Target, thioredoxin from Eubacteriales: MVKEILSGQFEREVLGAAKPVVADFWAPWCGYCRRMAPMFDRLEQQYGDKIDFVKINVDEHGDVAQRYNVDTIPRLVLFVGGEERSQASNPASQAEAEDWLKANGVL

Starting antibody Fv: VH: QVQLQQPGAELVKPGASVKLSCKASGYEFEMTSMNWVKQRPGQGLEWIGNIDIYYDKINYNEKFKRKATLTVDTSSSTAYMQLSSLTSDDSAVYYCVRGSLVFKYLRYWGQGTLVTVSA VL: DIVMTQAAPSVSVTPGESVSISCRSSKSLLDSKGKNYLYWFLQRPGQSPQLLIYRASNRASGVPDRFSGSGSGTAFTLRISRVEAEDVGVYYCLQLVETPYTFGAGTKLELK

Predicted complex (target, then binder):
Amino acid sequence: MVKEILSGQFEREVLGAAKPVVADFWAPWCGYCRRMAPMFDRLEQQYGDKIDFVKINVDEHGDVAQRYNVDTIPRLVLFVGGEERSQASNPASQAEAEDWLKANGVL
Amino acid sequence: QVQLQQPGAELVKPGASVKLSCKASGYEFEMTSMNWVKQRPGQGLEWIGNIDIYYDKINYNEKFKRKATLTVDTSSSTAYMQLSSLTSDDSAVYYCVRGSLVFKYLRYWGQGTLVTVSA
Amino acid sequence: DIVMTQAAPSVSVTPGESVSISCRSSKSLLDSKGKNYLYWFLQRPGQSPQLLIYRASNRASGVPDRFSGSGSGTAFTLRISRVEAEDVGVYYCLQLVETPYTFGAGTKLELK
């Protein structure tokens, strides 16, 4: 199940994670984000043993969104070893997101 | 990289209208806002209005509501501002400024279009 | 409309020294989560405005650390340490709390 990052959890759960982390930056008011949510859930179901999948609500984590220059949503950000490796803005399909993960060496 | 391309200058006659363009590239155009700012020579900055592109929601500064009309063309990633019934008071530089729906700031500015209303 | 006041139309500073620029608002710029929607811009001669500080105290990407913002509610300060020739221009404050968004009249920084 995709974990929602709560107040104070970003450093430990994302930057301190042992596995690669894919963070879905989203907001409740974002229609495209709601459309992407089922695809993100499927990614977690298929790859959750290899990759941690988390959600970051930008209304609650504006400082995190700003730190990584996430000024449009939905956006996937890949973290490896506590560092940002890549971002994918509003991927159009699960296949596009998988291709992005493969290109970044985590699938 | 985010780029906002504006024509450098427009020379127009009093009483006419002009449609200023702002061509955006390097980002997801629909998930942003586009703001317009006026600067008369030697004077400060005035916010004209914006459009939240995804929601098609337009906010006008009341001072400009009868002067300016904001539109977008998402297929060409271009924002427009039409200025009507031009007078010498409309001679100014007009900036387009990309905002964010995620966190409020006005970070990315076009180079501005100098509108000159000739007598 | 929220009135933004920059009391000093200009300031002069010797290169290498520090200067502060003030901005006051007619209404609190705090939101319900305690964030101040106050922004600082520099407009260098012949250029578009450049964002320096967002939400009162946060430097925008690429802005040197000699720029810092402080203040809350209705009173805000931009501090520039070790002023350089490239810092010359007009500094504007802006509120994004409510529409119409409004700028201060600007403070021109000049070198002695």
């Amino acid at each position: 199940m995709v974990k929602e990052i709560l107040s104070g959890q970003f450093e430990r759960e994302v930057l301190g994670a042992a596995k690669p982390v894919v963070a879905d930056f989203w907001a409740p008011w974002c229609g495209y984000c709601r459309r992407m949510a089922p695809m993100f859930d499927r990614l977690e179901q298929q790859y959750g043993d290899k990759i941690d999948f988390v959600k970051i609500n930008v209304d609650e984590h504006g400082d995190v969104a700003q730190r990584y220059n996430v000024d449009t949503i939905p956006r996937l950000v890949l973290f490896v070893g506590g560092e940002e490796r890549s971002q994918a803005s509003n991927p159009a399909s699960q296949a596009e997101a998988e291709d992005w993960l493969k290109a970044n060496g985590v699938l | 990289q985010v780029q906002l391309q504006q024509p450098g200058a427009e020379l127009v006659k009093p009483g006419a209208s002009v449609k200023l363009s702002c061509k955006a590239s390097g980002y997801e155009f629909e998930m942003t806002s586009m703001n317009w700012v006026k600067q008369r020579p030697g004077q400060g900055l005035e916010w004209i209005g914006n459009i939240d592109i995804y929601y098609d929601k337009i906010n006008y500064n009341e001072k400009f509501k009868r002067k300016a009309t904001l539109t977008v063309d998402t297929s060409s990633s271009t924002a427009y501002m039409q200025l009507s019934s031009l007078t010498s008071d409309d001679s100014a530089v007009y900036y387009c400024v990309r905002g964010s729906l995620v966190f409020k700031y006005l970070r990315y500015w076009g180079q501005g279009t100098l509108v000159t209303v000739s007598a | 409309d929220i009135v933004m006041t920059q009391a000093a139309p200009s300031v002069s500073v010797t290169p290498g020294e520090s200067v502060s620029i003030s901005c006051r608002s007619s209404k609190s710029l705090l939101d319900s989560k305690g964030k101040n929607y106050l922004y600082w811009f520099l407009q260098r001669p012949g250029q578009s405005p450049q964002l320096l500080i967002y939400r009162a105290s946060n430097r925008a990407s690429g802005v040197p650390d000699r720029f810092s913002g402080s203040g809350s509610g209705t009173a805000f300060t931009l501090r520039i340490s070790r002023v350089e020739a490239e810092d010359v221009g007009v500094y504007y404050c802006l509120q994004l709390v409510e529409t119409p968004y409004t700028f201060g009249a600007g403070t021109k920084l000049e070198l002695k």

The site spanned Trp29 to Tyr32 at thioredoxin's redox motif, Val58, helical Ala65 and Gln66, the Asn69 to Ile73 loop, and Ser89 and Asn90. Heavy CDR-H1 and CDR-H2 met Trp29 and Tyr32, CDR-H3 lay along the loop with heavy Arg98 salt-bridged to Asp71, and the light chain reached Gln66.

Antibody residues are marked heavy or light and numbered sequentially along each chain; unmarked residues are the target's. All structures and binding changes were computed from modelled interfaces, not measured. Each candidate was compared with its parent, the best design up to that point.

The first candidate, light p.Arg55Gln, replaced a CDR-L2 arginine that hydrogen-bonded to Gln66. The modelled interface improved, and this became the parent. The glutamine only grazed Gln66, but light Asn58 gained a hydrogen bond to it, and heavy Tyr105 gained one to Asp71. The shorter side chain may have let its neighbors settle closer.

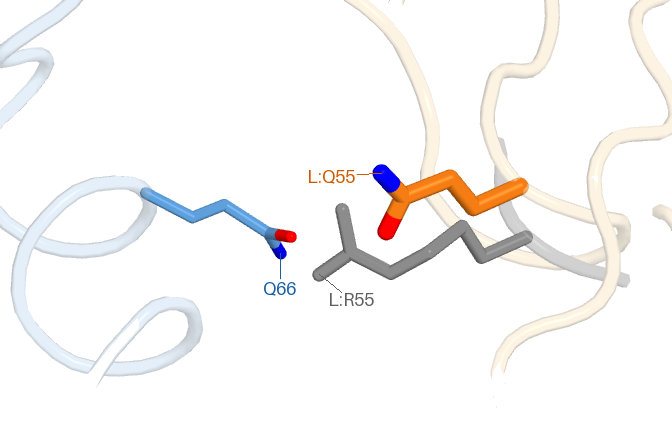
Light p.Arg55Gln beside Gln66, with the old side chain gray, the new one orange and the target blue. In every panel, a dashed line is a polar contact in that particular model; some don't hold up in repeat predictions, and the text doesn't count them.

Heavy p.Met31Val/p.Phe103Tyr changed a CDR-H1 methionine lying against Cys30 and Tyr32, and a CDR-H3 phenylalanine against Gln66 and Asp71. The calculation strongly disfavored the pair and gave no reliable pose. Either the valine's shorter reach or the tyrosine's added hydroxyl could have been responsible.

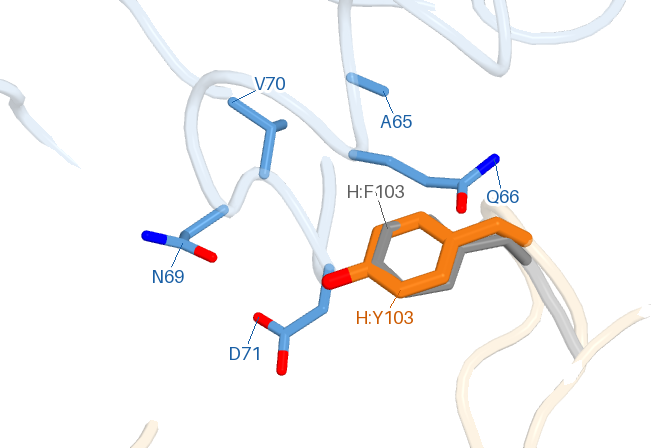
Heavy p.Phe103Tyr with Ala65, Gln66 and Asn69 to Asp71.

Light p.Lys33Tyr altered a CDR-L1 lysine that just brushed Asp59. It was predicted to impair binding severely, and the antibody could not be placed with confidence. So faint a contact explained little, though a positive charge may have suited this acidic edge.

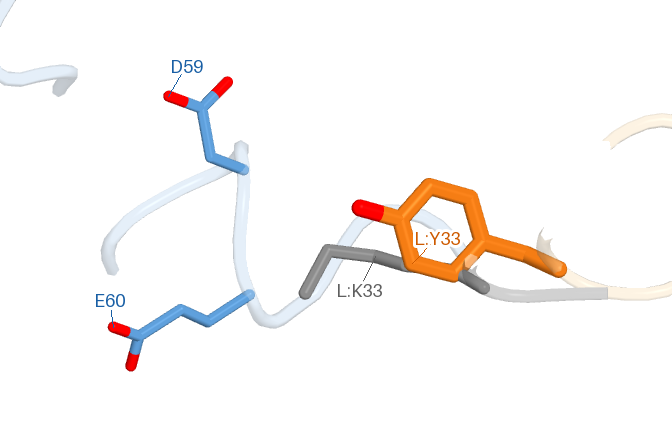
Light p.Lys33Tyr near Asp59 and Glu60.

Next, heavy p.Tyr54Glu/p.Phe103Leu was combined with light p.Leu38Gln/p.Asn58Ile. Heavy Tyr54, in CDR-H2, had rested on Gly31, and heavy Phe103 on Gln66 and Asp71; light Asn58 had bonded to Gln66, while light Leu38 had no steady contact. The candidate ranked better, and all four mutations were kept. Heavy Glu54 hydrogen-bonded to the Gly31 backbone and lay against Tyr32, light Ile58 packed against Gln66, and heavy Leu103 touched Ala65, Gln66 and Asn69 to Asp71. Leucine may have fitted that surface better than a flat ring, but its share was not isolated.

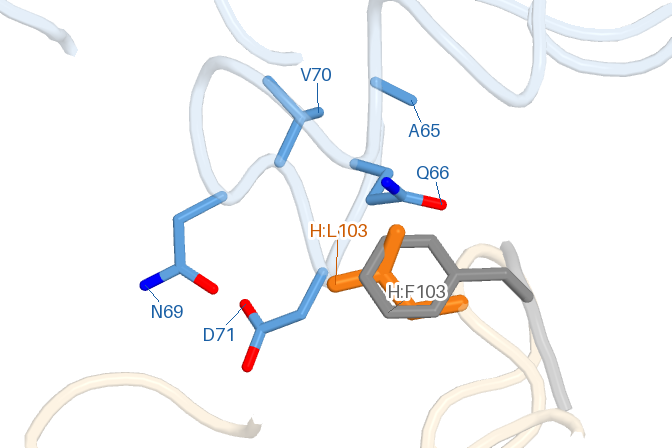
Heavy p.Phe103Leu among Ala65, Gln66 and Asn69 to Asp71.

Heavy p.Glu28Pro with light p.Leu30Val/p.Ala60Val replaced a CDR-H1 glutamate touching Asn90 and two residues without stable target contacts. The set was predicted to be beneficial and was carried forward. Heavy Pro28 sat against Thr72, while both valines stayed off the target. Proline may have stiffened the loop, although the valines could have helped indirectly.

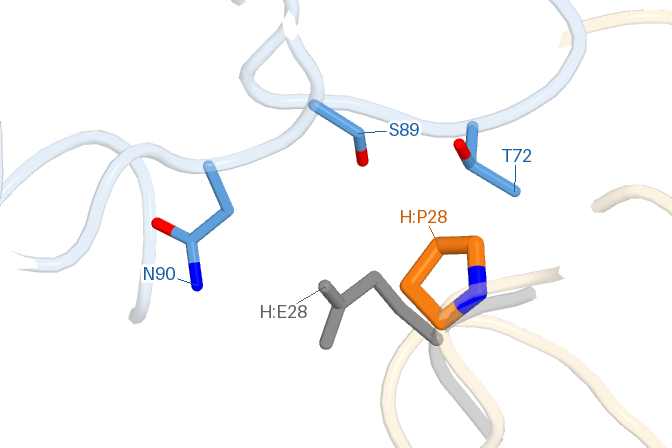
Heavy p.Glu28Pro with Thr72, Ser89 and Asn90.

Heavy p.Pro28Thr/p.Glu54Asp/p.Ser100Asn/p.Leu101Met touched several parts of the site. In this parent, heavy Pro28 met Thr72, heavy Glu54 bonded to the Gly31 and Tyr32 backbone and paired with Arg35, heavy Ser100 bonded to the Asp71 backbone, and heavy Leu101 covered Trp29. The candidate ranked far worse. With no dependable pose, the cause could not be traced.

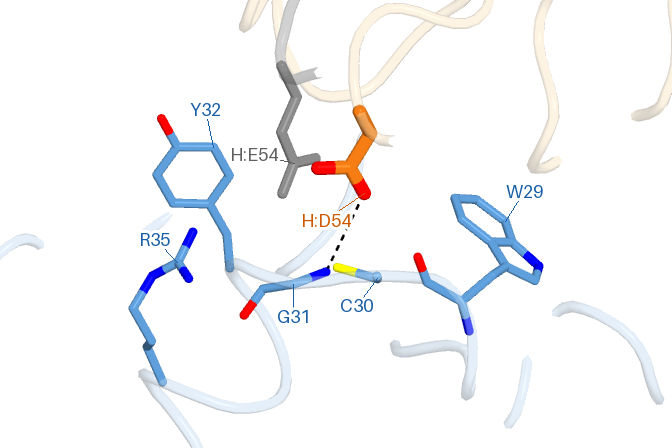
Heavy p.Glu54Asp beside Trp29 to Tyr32 and Arg35.

Heavy p.Glu54Asp/p.Val102Ala shortened the same glutamate and a CDR-H3 valine nestled among Val58, Asp71, Thr72 and Ile73. The modelled interface deteriorated sharply. The aspartate kept the Gly31 bond but lost Arg35, and the alanine no longer reached Val58 or Thr72. Heavy Glu30 and heavy Tyr105 also lost their bonds to Tyr32 and Asp71. Lost reach and an underfilled hydrophobic patch probably outweighed new contacts elsewhere, including a salt bridge from heavy Lys104 to Asp59.

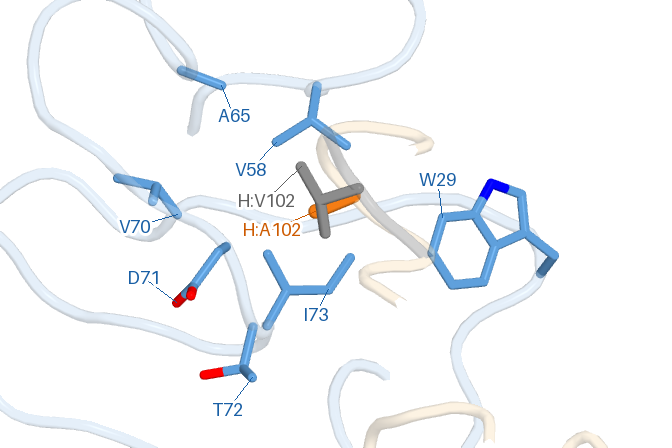
Heavy p.Val102Ala with Trp29, Val58 and Val70 to Ile73.

In heavy p.Ser100Arg/p.Tyr105Ala, both original CDR-H3 residues had hydrogen-bonded to Asp71 and packed against it. The pair was predicted to be highly deleterious, and its placement was uncertain. Arginine could in principle pair with an aspartate, but may have been too bulky here, while alanine removed the tyrosine's ring and hydroxyl.

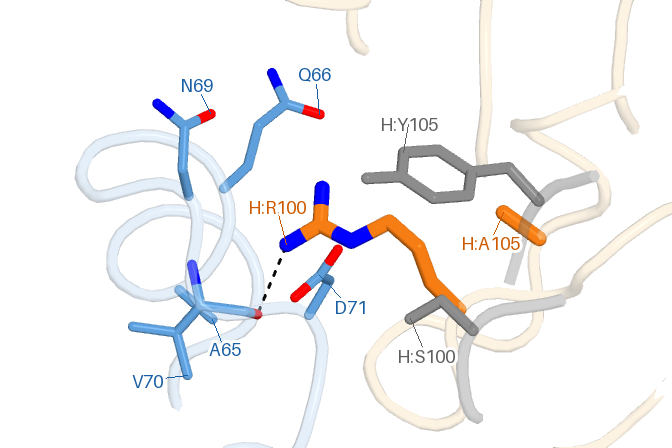
Heavy p.Ser100Arg/p.Tyr105Ala near Gln66 and Asn69 to Asp71.

Heavy p.Glu54Thr/p.Leu101Val/p.Leu103Glu came with light p.Ile58Pro. These heavy residues had engaged, respectively, Gly31, Tyr32 and Arg35; Trp29; and Ala65, Gln66, Val70 and Asp71. Light Ile58 had leaned on Gln66. The calculation heavily disfavored the combination and settled on no clear binding mode. Placing a carboxylate beside Asp71 was one plausible cost among several.

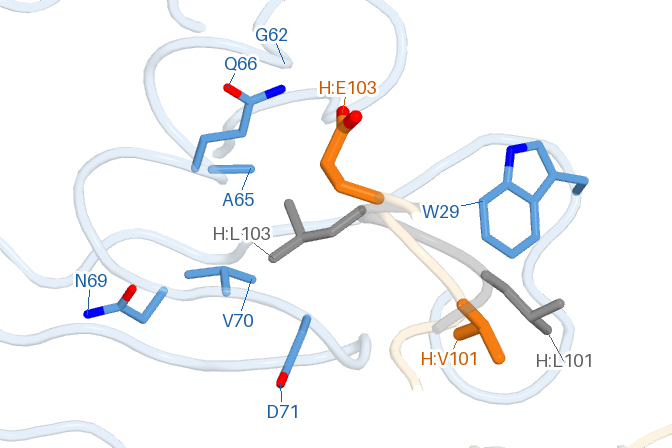
Heavy p.Leu101Val/p.Leu103Glu with Trp29, Ala65, Gln66 and Asn69 to Asp71.

Heavy p.Asp52Asn neutralized a CDR-H2 residue with no lasting target contact. It was predicted to improve binding and gave the new parent. The asparagine also stayed clear of the target, and the only gain was light Tyr54 packing against Gln66 again. The contacts did not explain the result; less negative charge near heavy Glu54 may have helped.

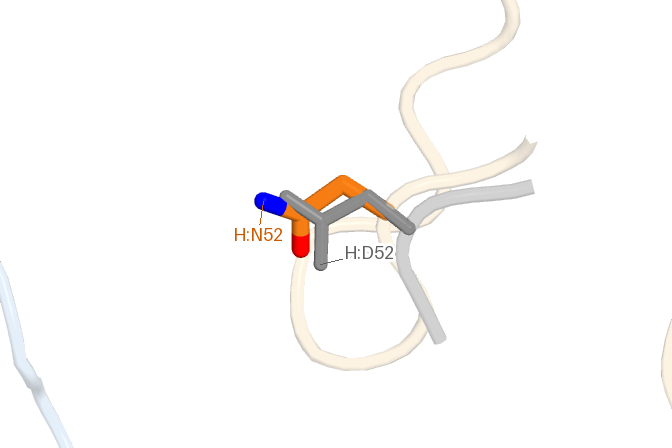
Heavy p.Asp52Asn, with no target residue close enough to draw.

Heavy p.Leu103Gln put an amide in place of the leucine spanning Ala65, Gln66 and Asn69 to Asp71. This candidate ranked worse. The glutamine hydrogen-bonded to the Ala65 and Val70 backbone but packed only against Gln66 and Asp71, and heavy Ser100 lost its packing with Asp71. The new bonds apparently did not repay the lost nonpolar contact and the cost of stripping water from an amide.

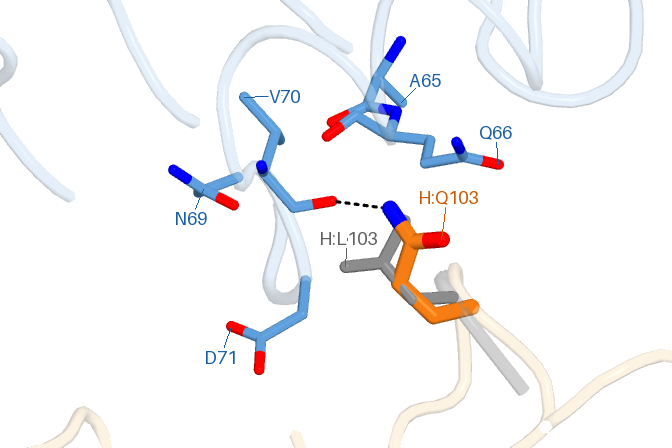
Heavy p.Leu103Gln with Ala65, Gln66 and Asn69 to Asp71.

Heavy p.Tyr105Arg with light p.Tyr54Arg replaced one tyrosine bonded to Asp71 and another, in the framework, resting on Gln66. Predicted binding fell steeply. Heavy Arg105 bonded to Asn69 instead of Asp71; light Arg54 bonded to Gln66, but light Ile58 lost its contact there. Flexible, charged side chains seemed poor substitutes for the rings, at one position or both.

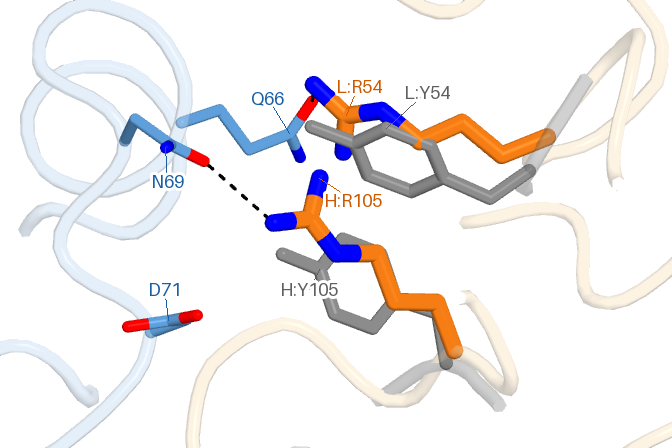
Heavy p.Tyr105Arg and light p.Tyr54Arg with Gln66, Asn69 and Asp71.

Heavy p.Pro28Ser with light p.Lys33Asn changed the proline on Thr72 and a lysine that by now bonded to the Asp59 backbone. The pair was disfavored by the calculation. The serine merely skimmed Ser89 and Asn90, and the asparagine held no steady contact, so either loss could have accounted for the decline.

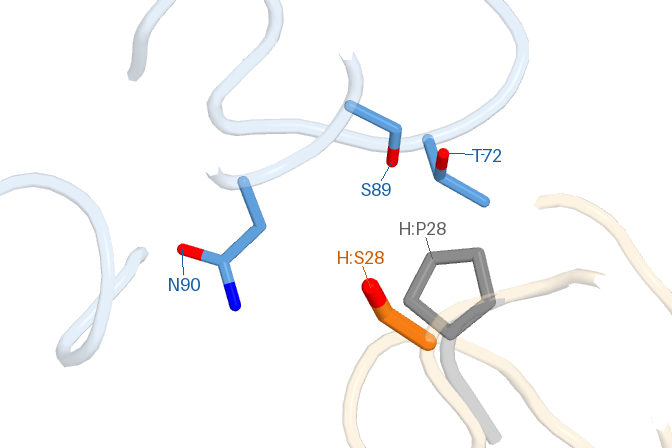
Heavy p.Pro28Ser near Thr72, Ser89 and Asn90.

Heavy p.Leu103Asn returned to the leucine between the Ala65–Gln66 helix and the Asn69 to Asp71 loop. The modelled interface deteriorated greatly. Asparagine scarcely reached Val70 and Asp71, and heavy Ser100 again lost packing with Asp71. Just as polar as glutamine but shorter, it seemingly gave up the leucine's packing without compensating hydrogen bonds.

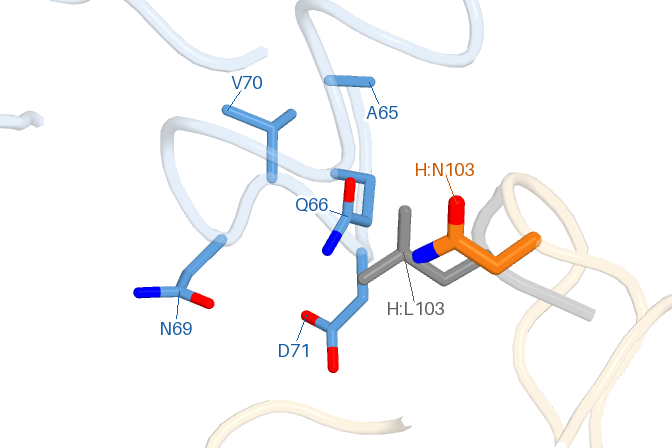
Heavy p.Leu103Asn with Ala65, Gln66 and Asn69 to Asp71.

Heavy p.Glu54Trp/p.Tyr108Leu exchanged the glutamate engaging Gly31, Tyr32 and Arg35, and a CDR-H3 tyrosine in marginal contact with Asp71. The calculation favored this candidate, which became the parent. Tryptophan packed over Gly31 and Tyr32, while the leucine made no steady contact. Heavy Pro28 gained Tyr32 and Asn90, and heavy Met31 traded Asn90 for Cys30. A broad ring over the exposed glycine may have outweighed the lost salt bridge, though neither mutation was tested alone.

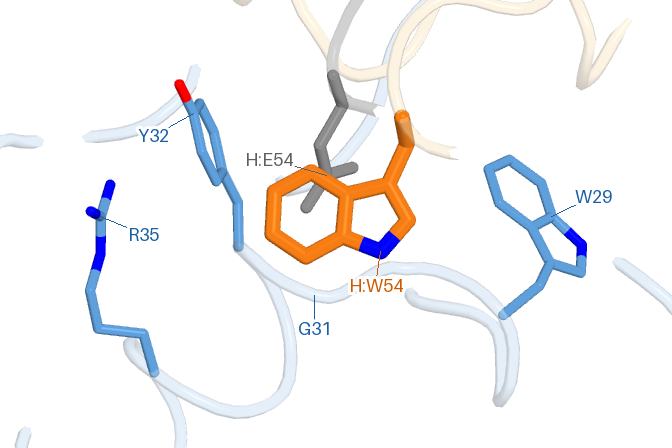
Heavy p.Glu54Trp with Trp29, Gly31, Tyr32 and Arg35.

Heavy p.Pro28Glu/p.Trp54Tyr restored two starting residues, replacing the proline against Tyr32, Thr72 and Asn90 and the tryptophan over Gly31 and Tyr32. It was predicted to impair binding. The tyrosine kept both partners, whereas the glutamate hydrogen-bonded to Asn90 but left Tyr32 and Thr72. The lost proline packing, the smaller ring or both probably mattered.

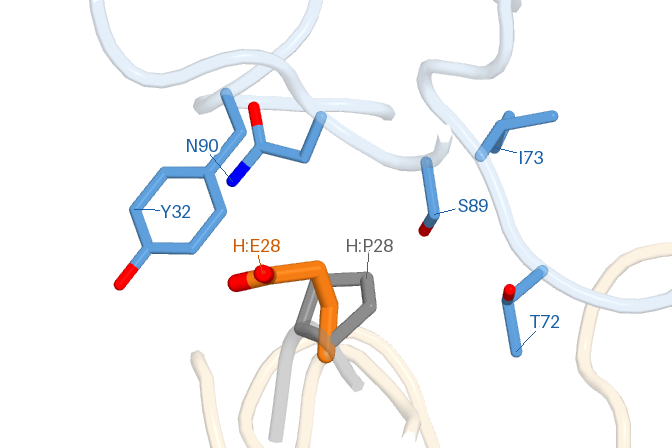
Heavy p.Pro28Glu with Tyr32, Thr72, Ser89 and Asn90.

The best design carried heavy p.Glu28Pro/p.Asp52Asn/p.Tyr54Trp/p.Phe103Leu/p.Tyr108Leu and light p.Leu30Val/p.Leu38Gln/p.Arg55Gln/p.Asn58Ile/p.Ala60Val. It ranked far better than the start, with a confidently predicted interface.

Final Fv: VH: QVQLQQPGAELVKPGASVKLSCKASGYPFEMTSMNWVKQRPGQGLEWIGNINIWYDKINYNEKFKRKATLTVDTSSSTAYMQLSSLTSDDSAVYYCVRGSLVLKYLRLWGQGTLVTVSA VL: DIVMTQAAPSVSVTPGESVSISCRSSKSLVDSKGKNYQYWFLQRPGQSPQLLIYQASIRVSGVPDRFSGSGSGTAFTLRISRVEAEDVGVYYCLQLVETPYTFGAGTKLELK

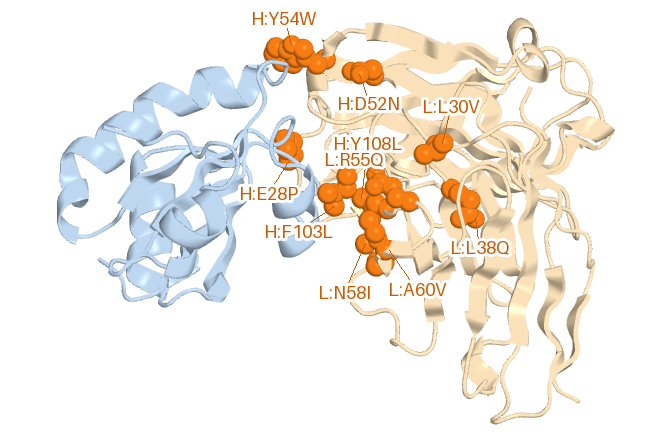
The final complex, with the target pale blue, the antibody pale orange and side chains differing from the start as orange spheres.

Overall, the predictions favored nonpolar packing around a few polar anchors. Asp71 was held by the heavy Arg98 salt bridge and hydrogen bonds from heavy Ser100 and Tyr105. Beside it, heavy Val102 filled the patch at Val58, Thr72 and Ile73, and heavy Leu103 covered Ala65 to Val70. At the redox motif, the favored design put heavy Tyr55 and Leu101 on Trp29, heavy Trp54 over Gly31, and heavy Pro28, Glu30 and Met31 around Tyr32. Light Tyr54 and Ile58 flanked Gln66. Single mutations supported uncharged amides at heavy 52 and light 55, and argued against amides at heavy 103 and tyrosine at light 33. With less certainty, since they came in combinations, the predictions discouraged shortening heavy Val102, replacing heavy Pro28 with polar residues, and putting arginine in place of heavy Ser100, heavy Tyr105 or light Tyr54.